# Mutations in an antibody Fv modelled against dipteran thioredoxin

Target, thioredoxin from Diptera: MVYQVKDKADLDGQLTKAAGKLVVLDFFATWCGPCKMISPKLVELSAQYPDSVVILKIDVDDCEDIAMEYNISSMPTFVFLKNGDKIQEFAGANATRLEDVIKANI

Starting Fv, heavy (HC) and light (LC) variable domains: VH: QVQLVQSGSELKKPGASVKVSCKASGYTFTYFPIHWVRQAPGQGLEWMGWIDARTGKPTYADDFKGRFVFSLDTSVSTAYLQISSLKAEDTAVYYCARVKFLRRDFAYWGQGTLVTVSS VL: DIVMTQSPLSLPVTPGEPASISCKSSQSLLDSGSGKNQLAWYLQKPGQSPQLLIYWASNRASGVPDRFSGSGSGTDFTLKISRVEAEDVGVYYCKQDLSLYAFGQGTKLEIK

Predicted starting complex, target first:
């Protein structure tokens, strides 16, 4: 299951709950076609690694402050966190790369 | 919630000056420029320019180079429009506006400030 | 400088009927870098600030009813209202966002 973040306080709470797991931040917009195309893959990966991976969706139109904090300039952008540290990020709806990065860090 | 709240209406005589304020809340003020838009009575919308909230550098549309000055006070998240040597044709509603993240449309508007210049 | 020309400037409409507003630009509004047409539509209801209806020529802003739709590309753009309601009264502006900013003259929509 992929969780959509409500605001900055909600993100902070979700990150605390995800201690010890790989967190994937999916920055998206409802007007973003590639974001819609990759969305089923995120659901699949979340279900495949439920104890190892937390996938958090962040709508840049609803959460402008979070998107600015992470310097987001295009969608989708995936930011990978572990124990509060950013370990990797990339932009673009590359499902193979998304899966590869997840597998390498769990 | 992003909000832009402007100062109240002004009644001025020709030759005076006026300073309109636009107080921003609900976001980090220095991350987005503030735009100014004029609307004379019964007329359309006219883009006046913008001020970079990080650097304080203004950009003016050609028709507004001169008596119109944009400024800021970042300590109170407020942008200002000052008009010197007021003329009757400066009578208008003045709006501040902000763009949406990653877009160029004006998604957020102040309520407008009516400036009336009358003898 | 990009000049925006709207037509008609006045649009009396019977409630429940469709309405269509044209906006033409003196230069293409297609932003080659983003692939977006940098054209927005605003409604200013009587006594109110302008409000965004459409961005990037065809994208409806949050909270805007689906009876509003935008179309067009390059230099020719259209705003359509499928069934006009009393609350739709006001002045409609197109605005180019490509090279600085410029508004069209406005189209006043009125109930006849």
């Amino acid at each position: 299951m992929v969780y959509q973040v409500k605001d900055k306080a909600d993100l902070d709470g979700q990150l605390t709950k995800a201690a010890g797991k790989l967190v994937v931040l999916d920055f998206f917009a409802t007007w973003c076609g590639p974001c819609k195309m990759i969305s089923p893959k995120l659901v699949e990966l979340s279900a495949q690694y439920p104890d190892s991976v937390v996938i958090l969706k962040i709508d840049v139109d609803d959460c402008e402050d979070i998107a600015m904090e992470y310097n987001i300039s295009s969608m989708p952008t995936f930011v990978f966190l572990k124990n509060g540290d950013k370990i990797q990020e990339f932009a673009g709806a590359n499902a193979t790369r998304l899966e590869d990065v997840i597998k390498a860090n769990i | 919630q992003v909000q832009l709240v402007q100062s109240g209406s002004e009644l001025k005589k020709p030759g005076a000056s006026v300073k309109v304020s636009c107080k921003a809340s609900g976001y980090t003020f220095t991350y987005f420029p503030i735009h100014w838009v004029r609307q004379a009575p019964g007329q359309g919308l006219e883009w006046m320019g913008w001020i970079d909230a990080r650097t304080g550098k203004p950009t003016y549309a050609d028709d507004f180079k001169g008596r119109f000055v944009f400024s800021l006070d970042t300590s109170v998240s407020t942008a200002y429009l000052q008009i010197s040597s007021l003329k009757a044709e400066d009578t208008a509603v003045y709006y501040c506006a902000r763009v949406k993240f990653l877009r160029r449309d004006f998604a957020y508007w102040g309520q407008g400030t009516l400036v009336t210049v009358s003898s | 400088d990009i000049v925006m020309t709207q037509s008609p400037l006045s649009l009396p409409v019977t409630p429940g009927e469709p309405a269509s507003i044209s906006c033409k630009s003196s230069q293409s509004l297609l932003d080659s870098g983003s692939g977006k047409n940098q054209l927005a539509w605003y409604l200013q209801k009587p006594g109110q600030s302008p409000q965004l209806l459409i961005y990037w020529a065809s994208n409806r802003a949050s909270g805007v009813p689906d009876r509003f739709s935008g179309s067009g590309s390059g230099t020719d753009f259209t705003l359509k209202i499928s069934r006009v309601e009393a609350e739709d009264v006001g002045v409609y502006y197109c605005k180019q966002d490509l090279s600085l900013y410029a508004f069209g003259q406005g189209t006043k929509l009125e109930i006849k």

The site on the target combines helical residues E64, D65, A67, M68 and E69 with loop residues W31, V60, D61 and I72 to M75. Numbering is sequential along each chain. All structures and outcomes are computed, and none has been checked by experiment. Each variant is built on and compared with the working design, the best one so far.

## HC R98Y

HC R98, in CDR-H3, forms a salt bridge with target E64. The tyrosine variant is predicted to bind worse and is discarded. It cannot be placed reliably on the target, probably because a neutral ring cannot replace the charge pairing.

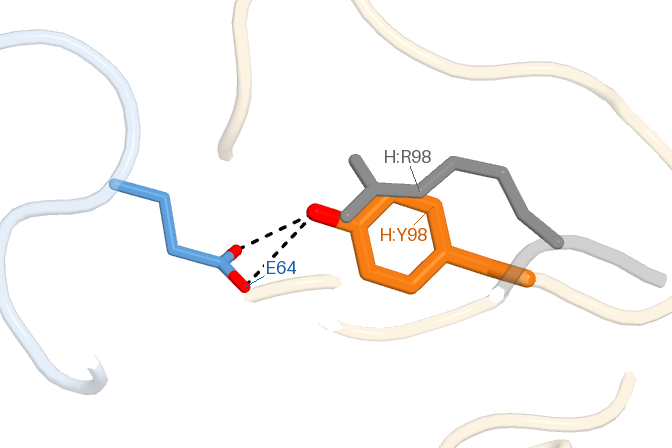
HC R98Y is shown by target E64, with the old side chain gray, the new one orange and the target blue. In every panel, a dashed line is a polar contact in that particular model; some don't hold up in repeat predictions, and the text doesn't count them.

## HC L102V

HC L102, also in CDR-H3, lies against target S73 and M75. Valine is expected to hurt, so leucine stays. The binding geometry becomes uncertain, perhaps because the shorter side chain cannot reach this loop.

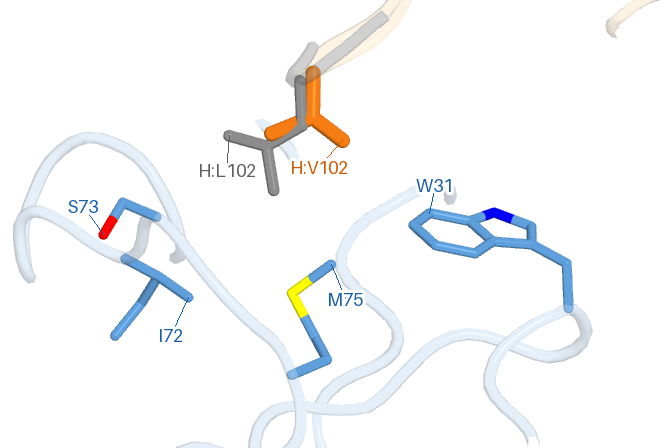
HC L102V is shown with target W31, I72, S73 and M75.

## LC W56M

LC W56, in CDR-L2, rests against target W31. Methionine is predicted to be advantageous and enters the working design. It keeps that contact, while HC R103 gains packing on target W31 and a salt bridge to target D61, and LC K36 hydrogen-bonds to the target W31 backbone. HC K100 loses its salt bridge to target E64. A slimmer, flexible side chain may let its neighbours close in.

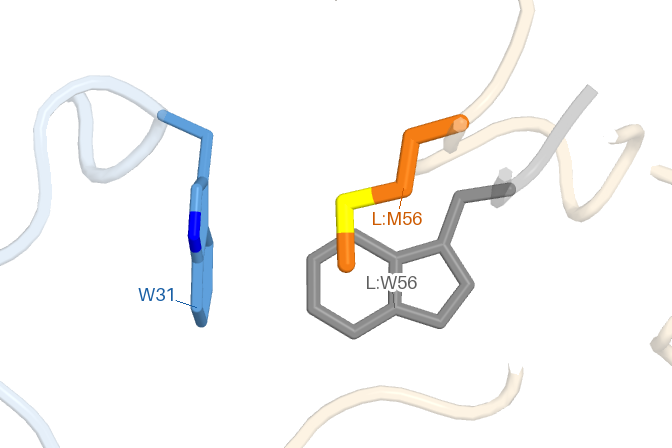
LC W56M is shown beside target W31.

## LC Y55E

LC Y55 is a framework residue that also contacts target W31. Glutamate is predicted to be very damaging and is dropped. No dependable complex emerges. The mutation removes an aromatic surface and puts negative charge near target D61, both plausible costs.

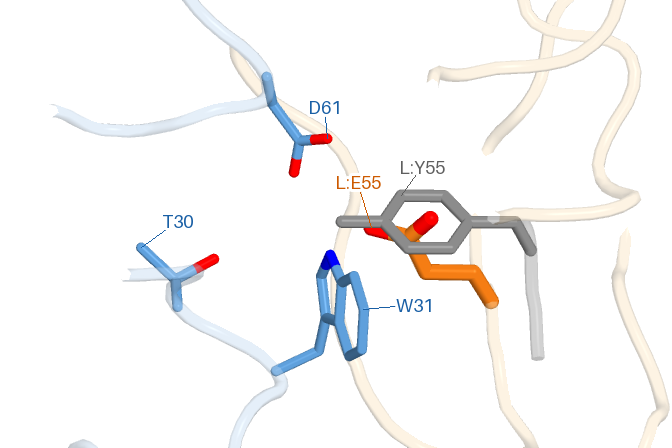
LC Y55E is shown with target T30, W31 and D61.

## HC R98N

Asparagine replaces the arginine that pairs with target E64. The variant is predicted to bind far worse, and arginine remains. As with tyrosine, the placement is unreliable; asparagine probably lacks both the necessary reach and the charge.

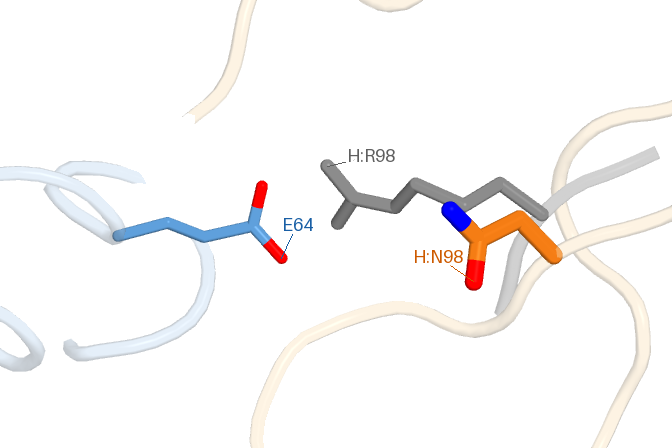
HC R98N is shown near target E64.

## LC M56W + R60L + L100Y

LC M56 touches target W31, whereas LC R60 in CDR-L2 and LC L100 in CDR-L3 have no stable target contact. The combination is expected to hurt greatly and is not kept. The Fv has no well-defined position on the target. Restoring tryptophan may undo the earlier gain, but the other mutations could contribute.

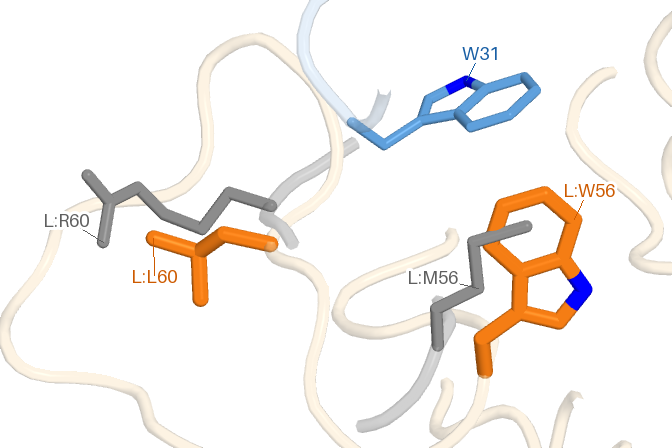
LC M56W and R60L are shown with target W31.

## LC Y55K

Lysine takes the place of the tyrosine lying against target W31. The change is predicted to be harmful, so tyrosine stays. Lysine still touches target W31 and costs less than glutamate. Its charge may suit this acidic surface better, yet the loss with either charge suggests that the ring matters.

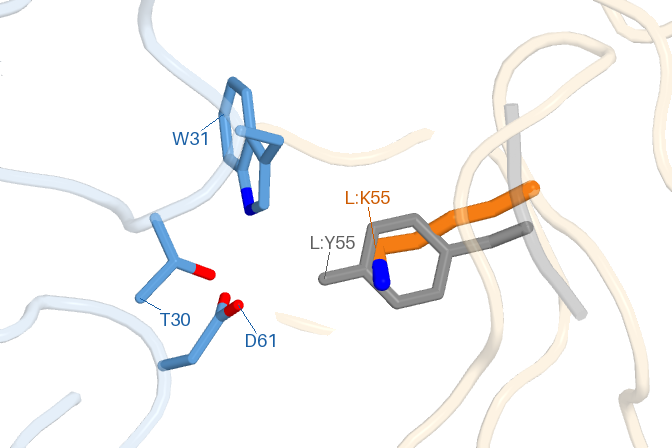
LC Y55K is shown with target T30, W31 and D61.

## HC A53T + LC K36F + LC M56W

HC A53, in CDR-H2, makes no lasting contact. LC K36, in CDR-L1, hydrogen-bonds to the backbone of target W31, and LC M56 packs against that residue. This variant is predicted to bind worse and is set aside.

HC T53 stays clear of the target. Both new rings contact target W31, but the hydrogen bond and the packing from HC R103 disappear, although HC K100 regains its salt bridge to target E64. The rings may crowd the site, but no single mutation can be blamed.

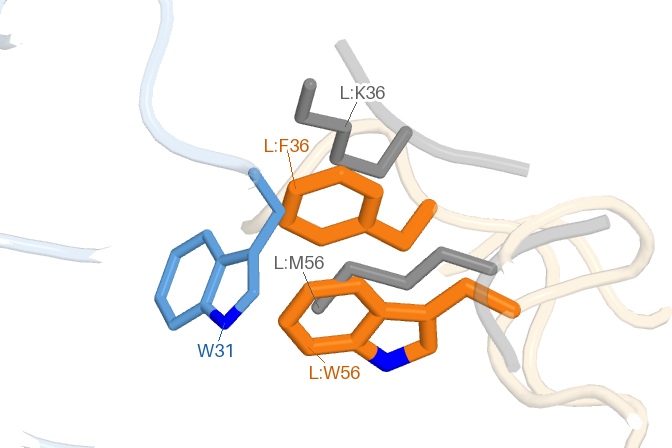
LC M56W and K36F are shown around target W31.

## HC R98K + F101I + R103H

In CDR-H3, HC R98 pairs with target E64, and HC R103 engages target W31 and D61. HC F101 covers target V60, E64, A67 and M68, and its backbone hydrogen-bonds to E64. Together the mutations are predicted to be highly damaging, and none is retained. The modelled complex is unreliable. Two salt bridges are plausibly at risk, since lysine is shorter than arginine and histidine is mostly neutral, but the effects cannot be separated.

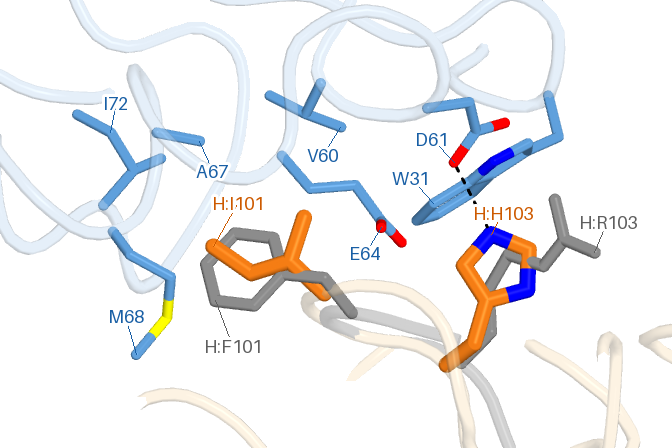
HC F101I and R103H are shown with target W31, V60, D61, E64, A67, M68 and I72.

## HC F32Y

HC F32, in CDR-H1, sits against target M68. Adding a hydroxyl is expected to hurt, and phenylalanine remains. Tyrosine keeps the contact and HC F101 gains one with target I72, so the contacts do not explain the loss.

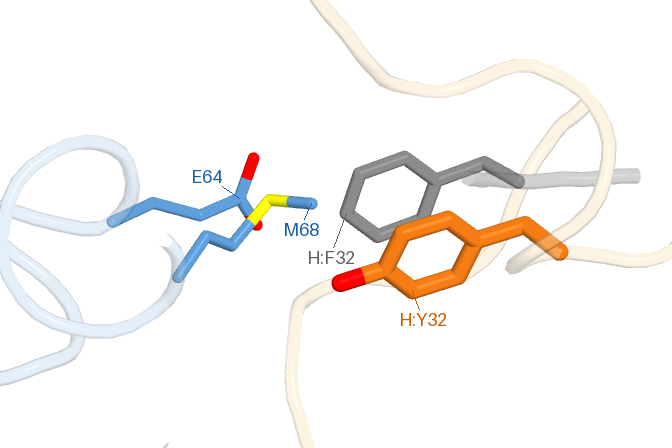
HC F32Y is shown with target E64 and M68.

## HC F101V

HC F101 spans target V60, E64, A67 and M68. Valine is predicted to be helpful and joins the working design. It loses target A67 but keeps the other contacts and the backbone hydrogen bond to target E64, and HC K100 recovers its salt bridge to that glutamate. A compact side chain may let the loop settle more favorably against the helix.

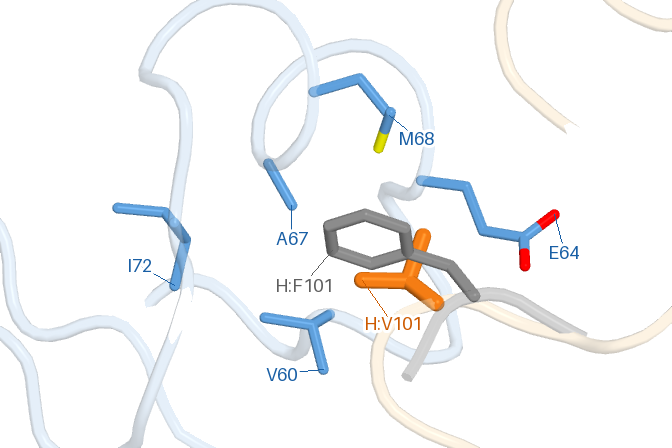
HC F101V is shown with target V60, E64, A67, M68 and I72.

## HC Y108N

HC Y108, at the end of CDR-H3, only grazes target E64. The asparagine variant is predicted to bind worse and is discarded. The faint contact vanishes, which seems too little to explain the result; the ring may also support the loop.

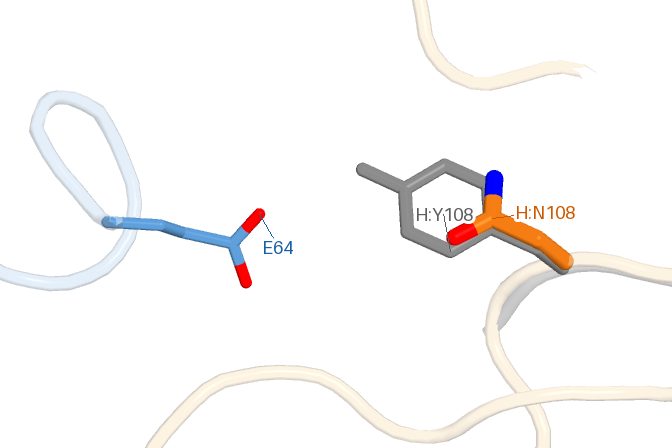
HC Y108N is shown near target E64.

## HC V99T + HC A107K + LC Y101F

HC V99 and A107 in CDR-H3, and LC Y101 in CDR-L3, all lack stable target contacts. The set is predicted to be tolerated, with essentially no change, and the working design stands. HC T99 just brushes target E64 and the others remain out of contact, consistent with a neutral result.

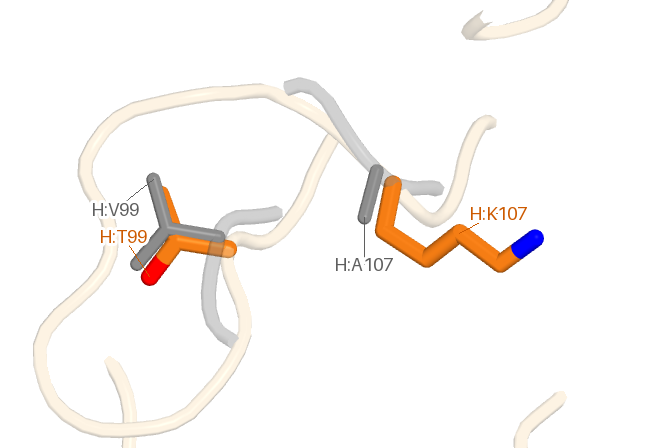
HC V99T and A107K are shown, with no target residue close enough to draw.

## HC V101I + HC R103K + LC N59H

HC V101 contacts target V60, E64 and M68, and HC R103 engages target W31 and D61. LC N59, in CDR-L2, lightly touches target W31. The variant is predicted to bind much worse and is not adopted.

Locally little seems lost: isoleucine adds target A67, lysine keeps both arginine contacts, and histidine packs against target W31. However, HC K100 loses its salt bridge to target E64, and HC L102 loses a contact with target W31. CDR-H3 may have shifted, though the responsible mutation is unknown.

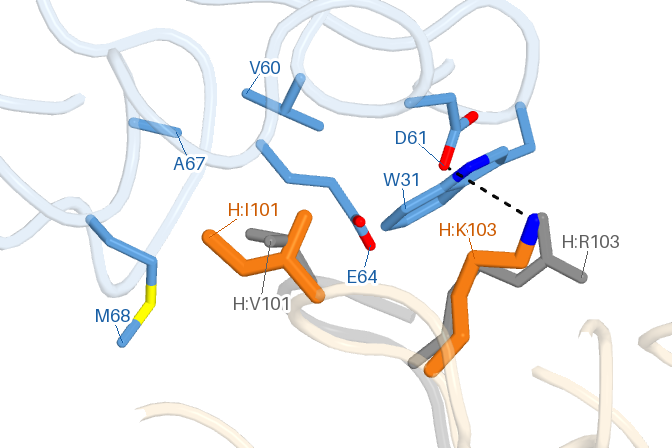
HC V101I and R103K are shown with target W31, V60, D61, E64, A67 and M68.

## LC L98N + L100P + Y101F

None of these CDR-L3 residues touches the target consistently. The combination is predicted to be advantageous and becomes the working design. The new residues also stay off the target, while HC V101 gains contact with target A67. The benefit is probably indirect, perhaps through the shape of CDR-L3 and its support of CDR-H3, and cannot be assigned to one mutation.

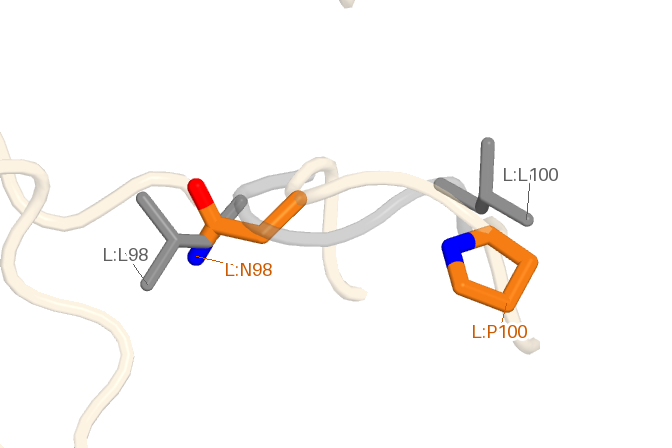
LC L98N and L100P are shown, with no target residue within drawing range.

## HC R103H + HC Y108V + LC Y55G

HC R103 and LC Y55 both lie against target W31, the arginine also pairs with target D61, and HC Y108 skims target E64. This set is expected to hurt severely and is dropped. No trustworthy binding geometry results. Weakening a charge pair while removing two rings is a likely cause, in line with the single mutations at LC 55 and HC 108.

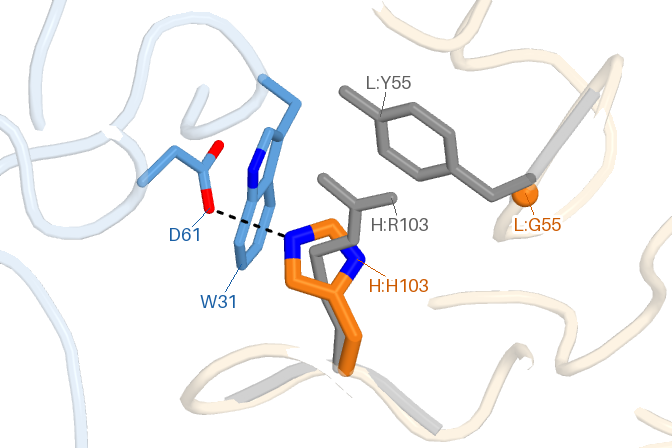
HC R103H and LC Y55G are shown with target W31 and D61.

## The final design

The best design carries HC F101V and LC W56M + L98N + L100P + Y101F. It is predicted to bind far better than the starting Fv, with a confidently modelled interface.

Final sequence: VH: QVQLVQSGSELKKPGASVKVSCKASGYTFTYFPIHWVRQAPGQGLEWMGWIDARTGKPTYADDFKGRFVFSLDTSVSTAYLQISSLKAEDTAVYYCARVKVLRRDFAYWGQGTLVTVSS VL: DIVMTQSPLSLPVTPGEPASISCKSSQSLLDSGSGKNQLAWYLQKPGQSPQLLIYMASNRASGVPDRFSGSGSGTDFTLKISRVEAEDVGVYYCKQDNSPFAFGQGTKLEIK

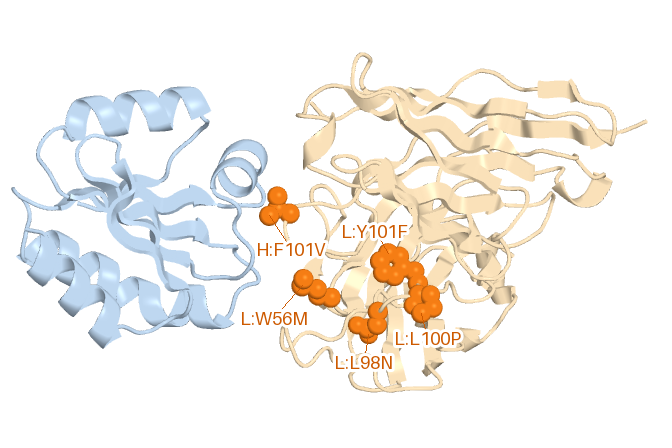
The final complex is shown with the target pale blue, the Fv pale orange and the mutated side chains as orange spheres.

## What the predictions favor

At the acidic patch, the predictions favor long, positive side chains: HC R98 and K100 pair with target E64, and HC R103 with target D61. HC K100 also hydrogen-bonds to the target D61 backbone. Neutral replacements at HC 98 fare poorly, while the evidence at HC 103 comes only from combined mutations.

The nonpolar surface calls for a close fit. Valine is preferred to phenylalanine at HC 101, over target V60, A67 and M68, and leucine to valine at HC 102, along target S73 to M75. HC Y31 and F32 cover target M68, with phenylalanine preferred to tyrosine at HC 32.

Around target W31, the favored arrangement is an aromatic ring at LC 55, a flexible methionine at LC 56 and a hydrogen-bonding lysine at LC 36. Outside the main contacts, the predictions support keeping HC Y108 and the three CDR-L3 mutations as a set. They argue against charge at LC 55, tryptophan at LC 56, and added packing that comes at the expense of the salt bridges.